Designing a helical minibinder against a bacterial carbonic anhydrase

This site on a bacterial carbonic anhydrase mixes nonpolar side chains with lysines and arginines, spread over helices and neighbouring strands and loops. A binder has to cover the greasy parts without stranding charged or polar groups away from water. Every structure and outcome here is computed, and none has been confirmed by experiment.

Target sequence: MAKEGRCVTAINCMDGRVQLPLINYLKSRYRADYVDMITLPGPNKILAEKKDRCALRSVKRCSGISVNLHGSDLIVLAGHYDCGGNPANKKIQEKQTKKAAKLIRGWFPDVQIICLWINRNWQVKEIK

Starting binder, a 64-residue minibinder: MELSEEEAREFRRLMAELFRLFDESLELVERGSEEAARRLAEVRREIRELAREIKRRFPRLFPN

The two are predicted to dock like this:
């Protein structure tokens, strides 16, 4: 099928509570037809700290497929309330998400990167 | 659509090379030297060319 619509890339926690809220936000706000979900436990922390080299390679490979083969031109990075893999408060998670975004911008300088926070009511908010 | 054994082997070979380039670009971005930046530009060009070849050869897996 030659025309499938817009693909958007999401890097977010594997926590099941955030998947549909994030997908629905991207479909509505960014007109995504498909969302490539790249999940790990607390990926904002993992990417900000850059200590887990295996996880970094995995995220790079998955996002690379999304951008280069699926044609995604938007990557979102999301932190969320009550994250078991990253039990930091909102302020700390936002800093980590912005630091992770800096890394991703280095990987894909021509791709739009947006940082998101999923709050205690499971609503998606953009981080300035 | 199922790939033949030959097609599957070739797909895996091309994806392995793409992953090698992804891994190299990851390290080059972190290094950040002028030399790394020059190599990174080359690697990015190689990624684009290889991605185009993969999509051309396996269009049903990667529509547009």
């Amino acid at each position: 099928m030659a025309k499938e619509g817009r693909c958007v890339t999401a890097i977010n926690c594997m926590d099941g509570r955030v998947q549909l809220p994030l997908i629905n936000y991207l479909k509505s706000r960014y007109r995504a037809d498909y969302v490539d979900m790249i999940t790990l436990p607390g990926p904002n922390k993992i990417l900000a700290e850059k200590k887990d080299r295996c996880a970094l390679r995995s995220v790079k490979r998955c996002s690379g497929i999304s951008v280069n083969l699926h044609g995604s031109d938007l990557i979102v990075l999301a932190g969320h309330y009550d994250c078991g893999g990253n039990p930091a408060n909102k302020k700390i998670q936002e800093k980590q998400t912005k630091k992770a975004a800096k890394l991703i911008r280095g990987w894909f300088p021509d791709v739009q990167i947006i940082c998101l926070w999923i709050n205690r009511n499971w609503q998606v908010k953009e981080i300035k | 659509m199922e790939l033949s054994e030959e097609e599957a082997r070739e797909f895996r070979r091309l994806m392995a090379e793409l992953f090698r380039l992804f891994d190299e670009s990851l390290e080059l971005v972190e290094r950040g030297s002028e030399e790394a930046a020059r190599r990174l530009a080359e690697v990015r060009r190689e990624i684009r060319e290889l991605a185009r070849e993969i999509k051309r050869r396996f269009p049903r897996l990667f529509p547009n």

The binder's first helix lies along the target helix bearing Lys60, Arg61 and Ile65. Its second helix reaches target Asn68, Leu69 and Gly106, and a short tail follows. Each change is made to the working design, the best so far, and judged against it.

When Leu26Lys is introduced into the starting binder, predicted binding is greatly weakened. Leu26, in the first helix, rests against target Leu56, Arg57 and Trp107. The lysine variant has no reliable pose, so its contacts cannot be read, but a positive charge plausibly suits neither the nonpolar groups nor the arginine.

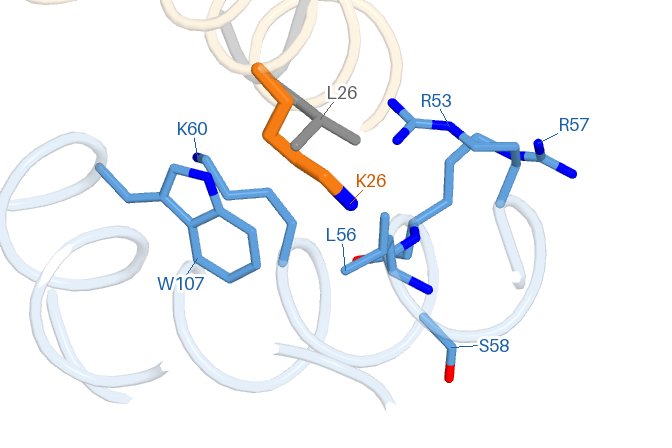
Leu26Lys laid onto the earlier pose near target Leu56, Arg57 and Trp107, with the old side chain gray, the new one orange and target residues blue. These views use one predicted model apiece and draw its polar contacts as dashes; the text goes by what most predictions agree on, which may be fewer bonds.

Carrying Asn64Tyr, the binder is predicted to bind more strongly. The asparagine at the end of the tail only grazes target Lys3, whereas tyrosine lies against Cys7, Tyr34 and His70 and hydrogen-bonds to Asp36. A ring with a polar tip seems well matched to this mixed patch. Binder Ile47 also meets target Asn68, while binder Phe62 leaves His70. This becomes the working design.

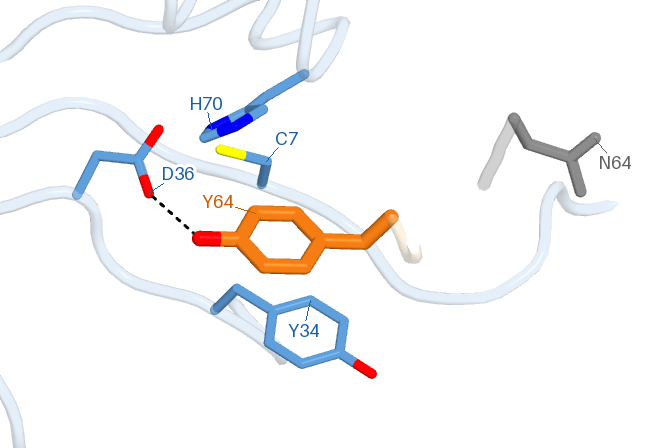
Asn64Tyr beside target Cys7, Tyr34, Asp36 and His70, with the old binder laid onto the new pose.

Binding-wise, the Met15Glu variant is predicted to be severely impaired. Met15, in the first helix, covers target Ile65 and Leu69, while glutamate makes no lasting contact. A carboxylate is costly to strip of water, and these hydrocarbon side chains presumably offer nothing in return.

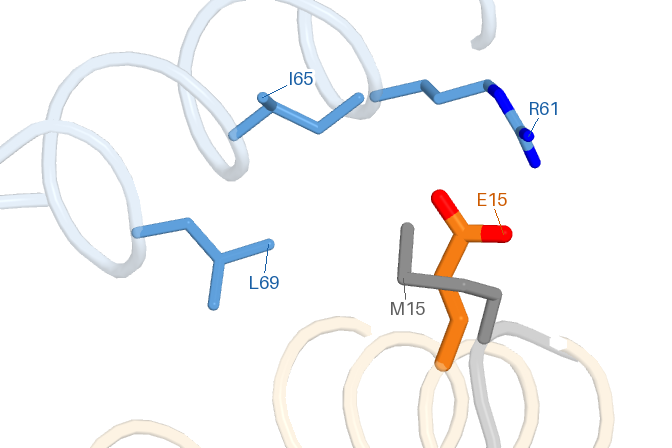
Met15Glu with target Arg61, Ile65 and Leu69.

Per the model, Phe22Leu probably lowers affinity. Phe22, in the first helix, sits against target Arg61 and Gly64. Leucine keeps these neighbours and adds Lys60, so the contacts alone do not explain the decline. A flat ring may cover the exposed backbone at a glycine better than a branched chain does.

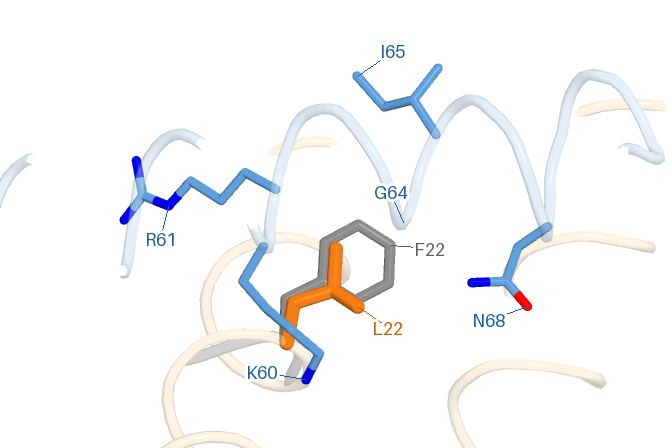
Phe22Leu with target Lys60, Arg61 and Gly64.

When Leu26Tyr enters the working design, modelled binding improves. Tyrosine gives up target Leu56 and Arg57, keeps Trp107, and adds Phe108 and Lys60, hydrogen-bonding to the backbone of the latter. It seems to combine aromatic packing with a polar anchor. Binder Phe22 shifts from target Arg61 to Ile65 and Asn68, and binder Arg44 gains a hydrogen bond to the Trp107 backbone, while binder Met15 and Asp23 lose touch with Ile65 and Arg57, respectively. The working design is now Leu26Tyr/Asn64Tyr.

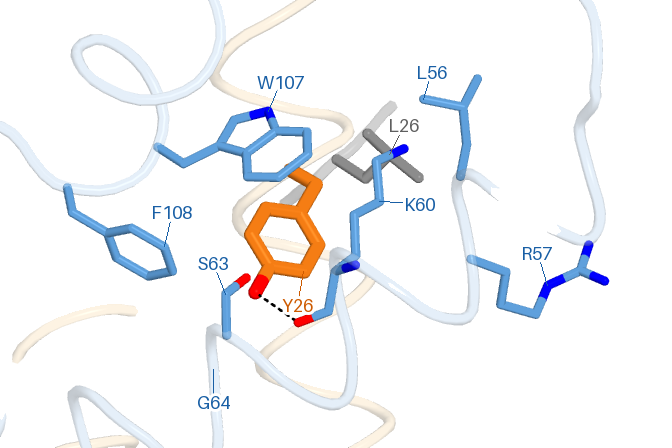
Leu26Tyr with target Leu56, Arg57, Lys60, Trp107 and Phe108.

With Tyr26Asn, the binder is expected to be much weaker. Asparagine hydrogen-bonds to target Trp107, but the ring's packing and its bond to the Lys60 backbone are gone. Binder Phe22 moves back toward target Arg61, and binder Arg44 releases the Trp107 backbone. A small polar group apparently cannot replace the nonpolar bulk.

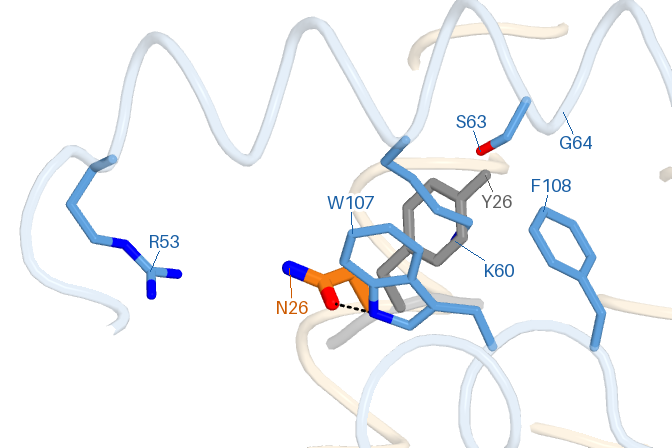
Tyr26Asn with target Lys60, Trp107 and Phe108.

For binding, the Tyr26Trp variant is computed to be far poorer. Tryptophan still meets target Lys60 and Trp107, but lacks the backbone hydrogen bond and the Phe108 contact. A new salt bridge from binder Asp23 to target Arg57 does not compensate. Since even leucine does better relative to tyrosine in these qualitative comparisons, fit seems to matter more than aromatic size.

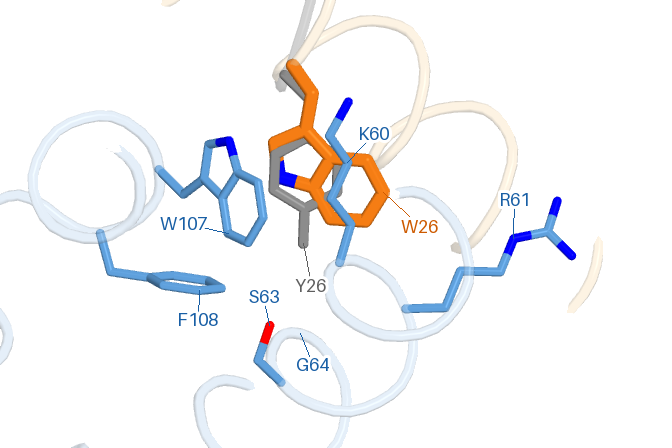
Tyr26Trp with target Lys60, Trp107 and Phe108.

The model suggests that Ile47Leu reduces affinity. Ile47, in the second helix, touches target Asn68, and leucine does not hold that contact. The two are equal in size and similarly nonpolar, so the position of the branch is the likely difference.

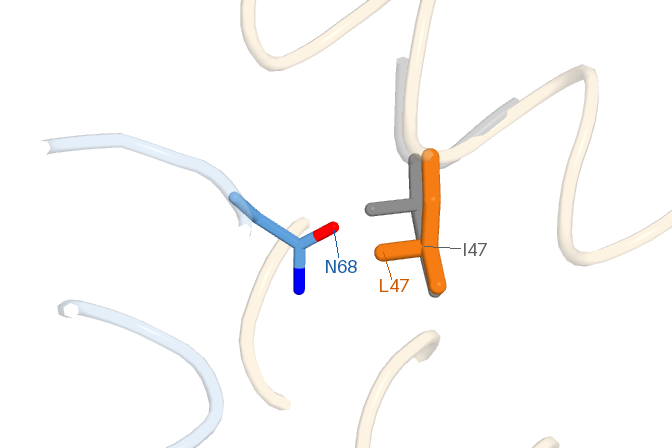
Ile47Leu with target Asn68.

When Phe62Tyr is introduced, predicted binding falls sharply. This tail residue keeps its contact with target Leu69 and adds His70, and binder Ile54 also reaches Leu69. However, binder Tyr64 loses its hydrogen bond to target Asp36, and binder Lys55 loses one it makes to the Leu69 backbone in the working design. The added hydroxyl may displace the tail enough to cost more than it brings.

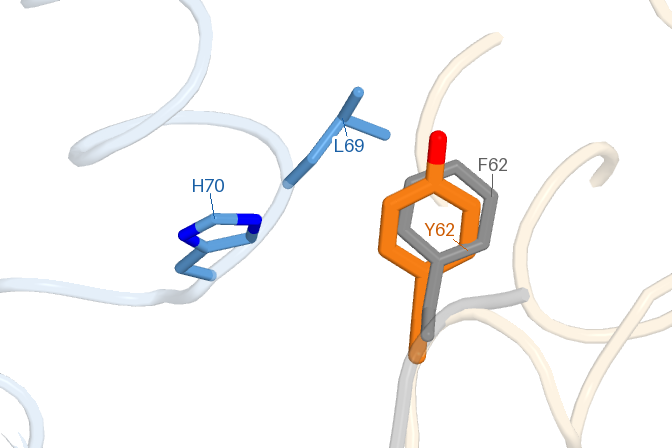
Phe62Tyr with target Leu69 and His70.

Carrying Arg44Phe, the design is predicted to be a far weaker binder. From the second helix, Arg44 hydrogen-bonds to the backbone of target Gly106 and Trp107 and leans on Pro109. Phenylalanine touches Trp107 and Pro109 but has no donor for backbone carbonyls. Binder Tyr26 also loses its bond to target Lys60, which suggests that the arginine helps hold its neighbours in register.

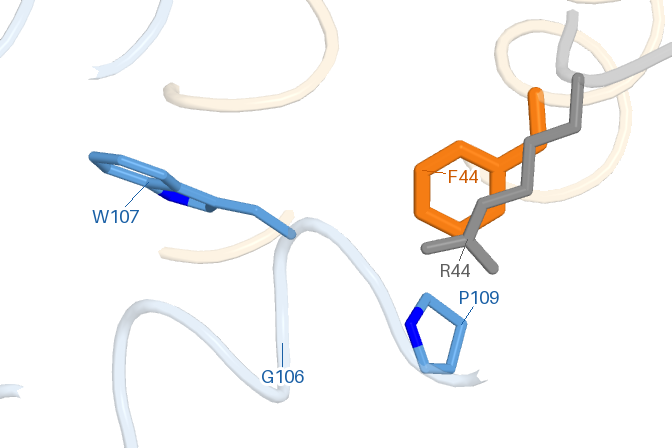
Arg44Phe with target Gly106, Trp107 and Pro109.

In predicted binding, the Tyr64Asn variant is badly impaired. The restored asparagine merely brushes target residues 3 to 5, Leu69 and His70, giving up the tyrosine's hold on Cys7, Tyr34 and Asp36. Binder Lys55 loses its backbone bond as well. The tail tyrosine thus appears to matter even with Tyr26 in place.

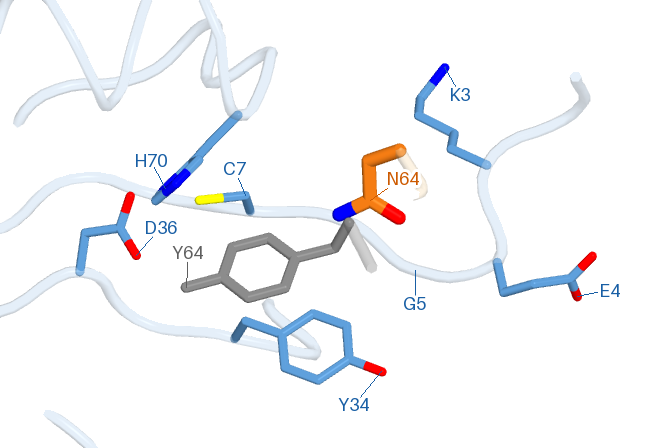
Tyr64Asn with target Lys3, Cys7, Tyr34, Asp36 and His70.

According to the model, Phe62Glu cuts affinity steeply. Glutamate leaves target Leu69 for Lys3, binder Tyr64 comes away from Cys7 and Tyr34, and the Lys55 bond is lost again. Taken with the tyrosine variant, this suggests that a purely nonpolar ring at 62 helps position the tail.

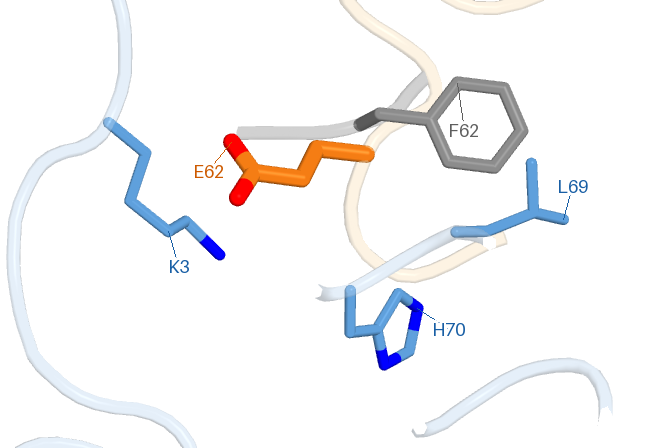
Phe62Glu with target Lys3, Leu69 and His70.

When Tyr64Glu is made, modelled binding is much weakened. Glutamate abandons the tyrosine's patch and ends up against target Glu4, where like charges should repel. The bond from binder Lys55 to target Leu69 also disappears.

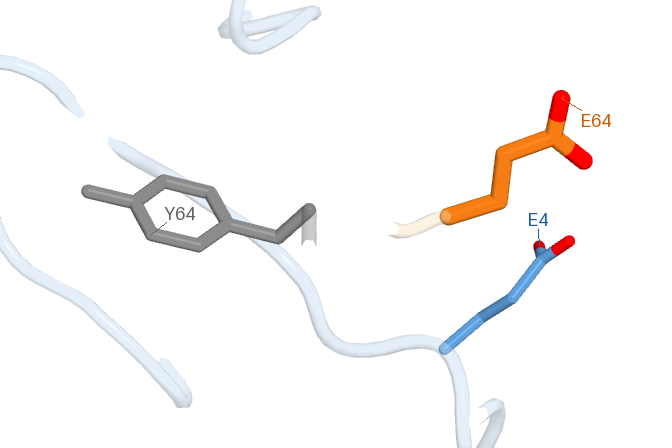
Tyr64Glu beside target Glu4, with the old binder laid onto the new pose.

Bearing Tyr64Arg, the binder is expected to bind far less tightly. Arginine could in principle pair with target Asp36, but it only skims Tyr34, and binder Lys55 again loses its bond. With neither charge serving, the patch appears to need the tyrosine's shape more than an electrostatic partner.

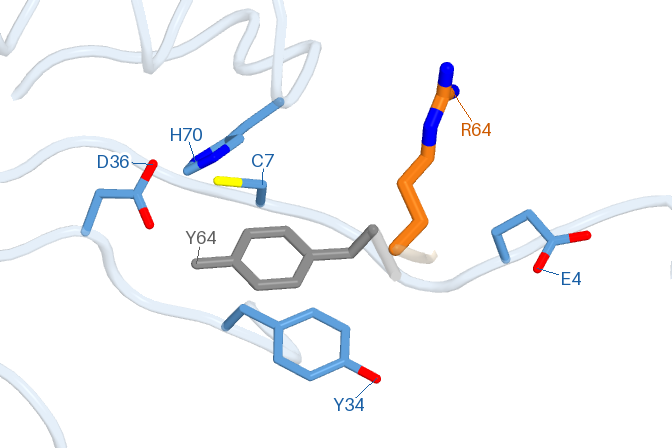
Tyr64Arg with target Cys7, Tyr34, Asp36 and His70.

Binding-wise, Tyr64Gly is predicted to be a large step down. Glycine has no side chain to fill the patch and makes only glancing contact with target Lys3. Binder Phe62 regains target His70, but that does not offset the missing ring. As with every replacement of Tyr64, the Lys55 bond goes, hinting that the tail steadies the adjoining helix.

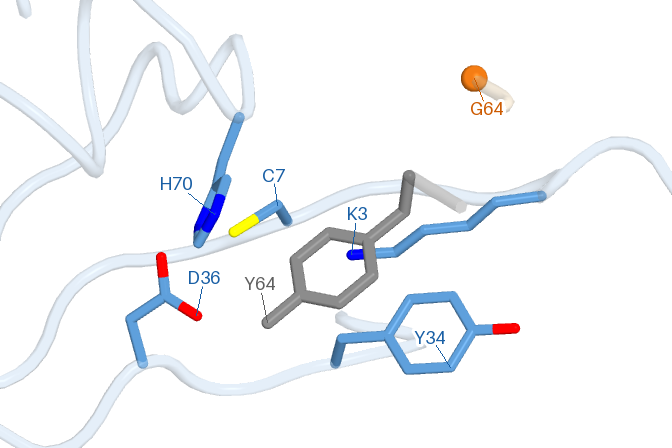
Tyr64Gly with target Lys3, Cys7, Tyr34, Asp36 and His70.

Per the model, Phe19Tyr leaves affinity essentially unchanged. Either ring reaches from the first helix to target Arg61 and Ile65, and the hydroxyl finds no new partner, perhaps because it faces water. The working design keeps phenylalanine.

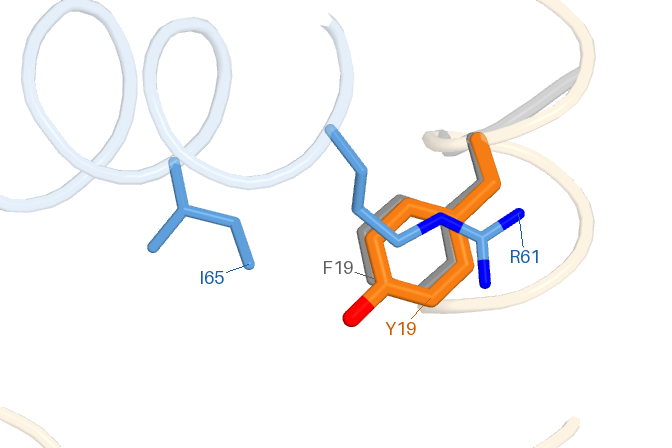
Phe19Tyr with target Arg61 and Ile65.

When Ile47Tyr is introduced, predicted binding drops heavily. Isoleucine sits against target Asn68, but the tyrosine variant cannot be placed with confidence, so there are no new contacts to interpret. Together with the leucine result, this may indicate a space with narrow shape requirements.

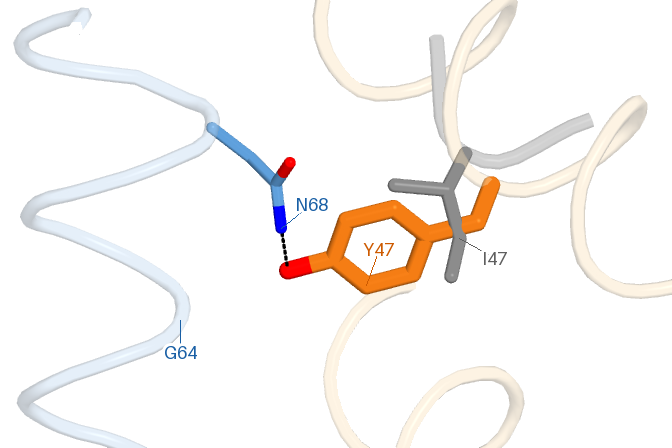
Ile47Tyr with target Gly64 and Asn68.

Carrying Pro63Ile, the binder is computed to be much weaker. The tail proline hardly reaches target Glu4 and isoleucine makes no persistent contact, so direct contacts explain little, although binder Lys55 loses its bond to the Leu69 backbone. Proline's restricted backbone may help arrange the flanking Phe62 and Tyr64.

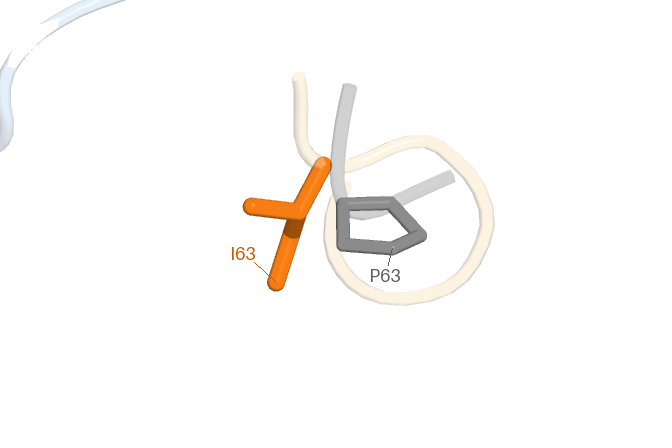
Pro63Ile, with no target residue close enough to be drawn.

The best design overall is Leu26Tyr/Asn64Tyr, which has a confidently modelled interface and is predicted to bind far better than the starting binder.

Final sequence: MELSEEEAREFRRLMAELFRLFDESYELVERGSEEAARRLAEVRREIRELAREIKRRFPRLFPY

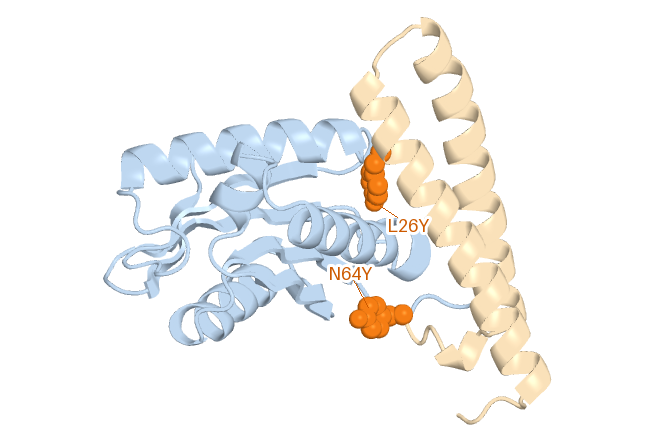
The final complex, with the target pale blue, the binder pale orange and the changed side chains at 26 and 64 as orange spheres.

The predictions favor a nonpolar binder face along the target helix, with Met15, Leu18 and Phe62 on target Leu69, Phe19 on Arg61 and Ile65, Phe22 over Gly64, and Ile47 against Asn68. Around it they favor precisely placed hydrogen bonds. Binder Tyr26 bonds to the target's Lys60 backbone while lying against Trp107 and Phe108, and binder Tyr64 bonds to Asp36 while covering Cys7, Tyr34 and His70. Binder Arg44 engages the Gly106 and Trp107 backbone, and binder Lys55 that of Leu69. Proline is preferred at binder position 63, probably for the shape it gives the tail.

The predictions disfavor the charges tried at binder positions 15, 26, 62 and 64, small side chains in place of either tyrosine, and a nonpolar ring in place of Arg44. Even conservative swaps carry a predicted cost at 22, 26, 47 and 62, while position 19 accepts either phenylalanine or tyrosine.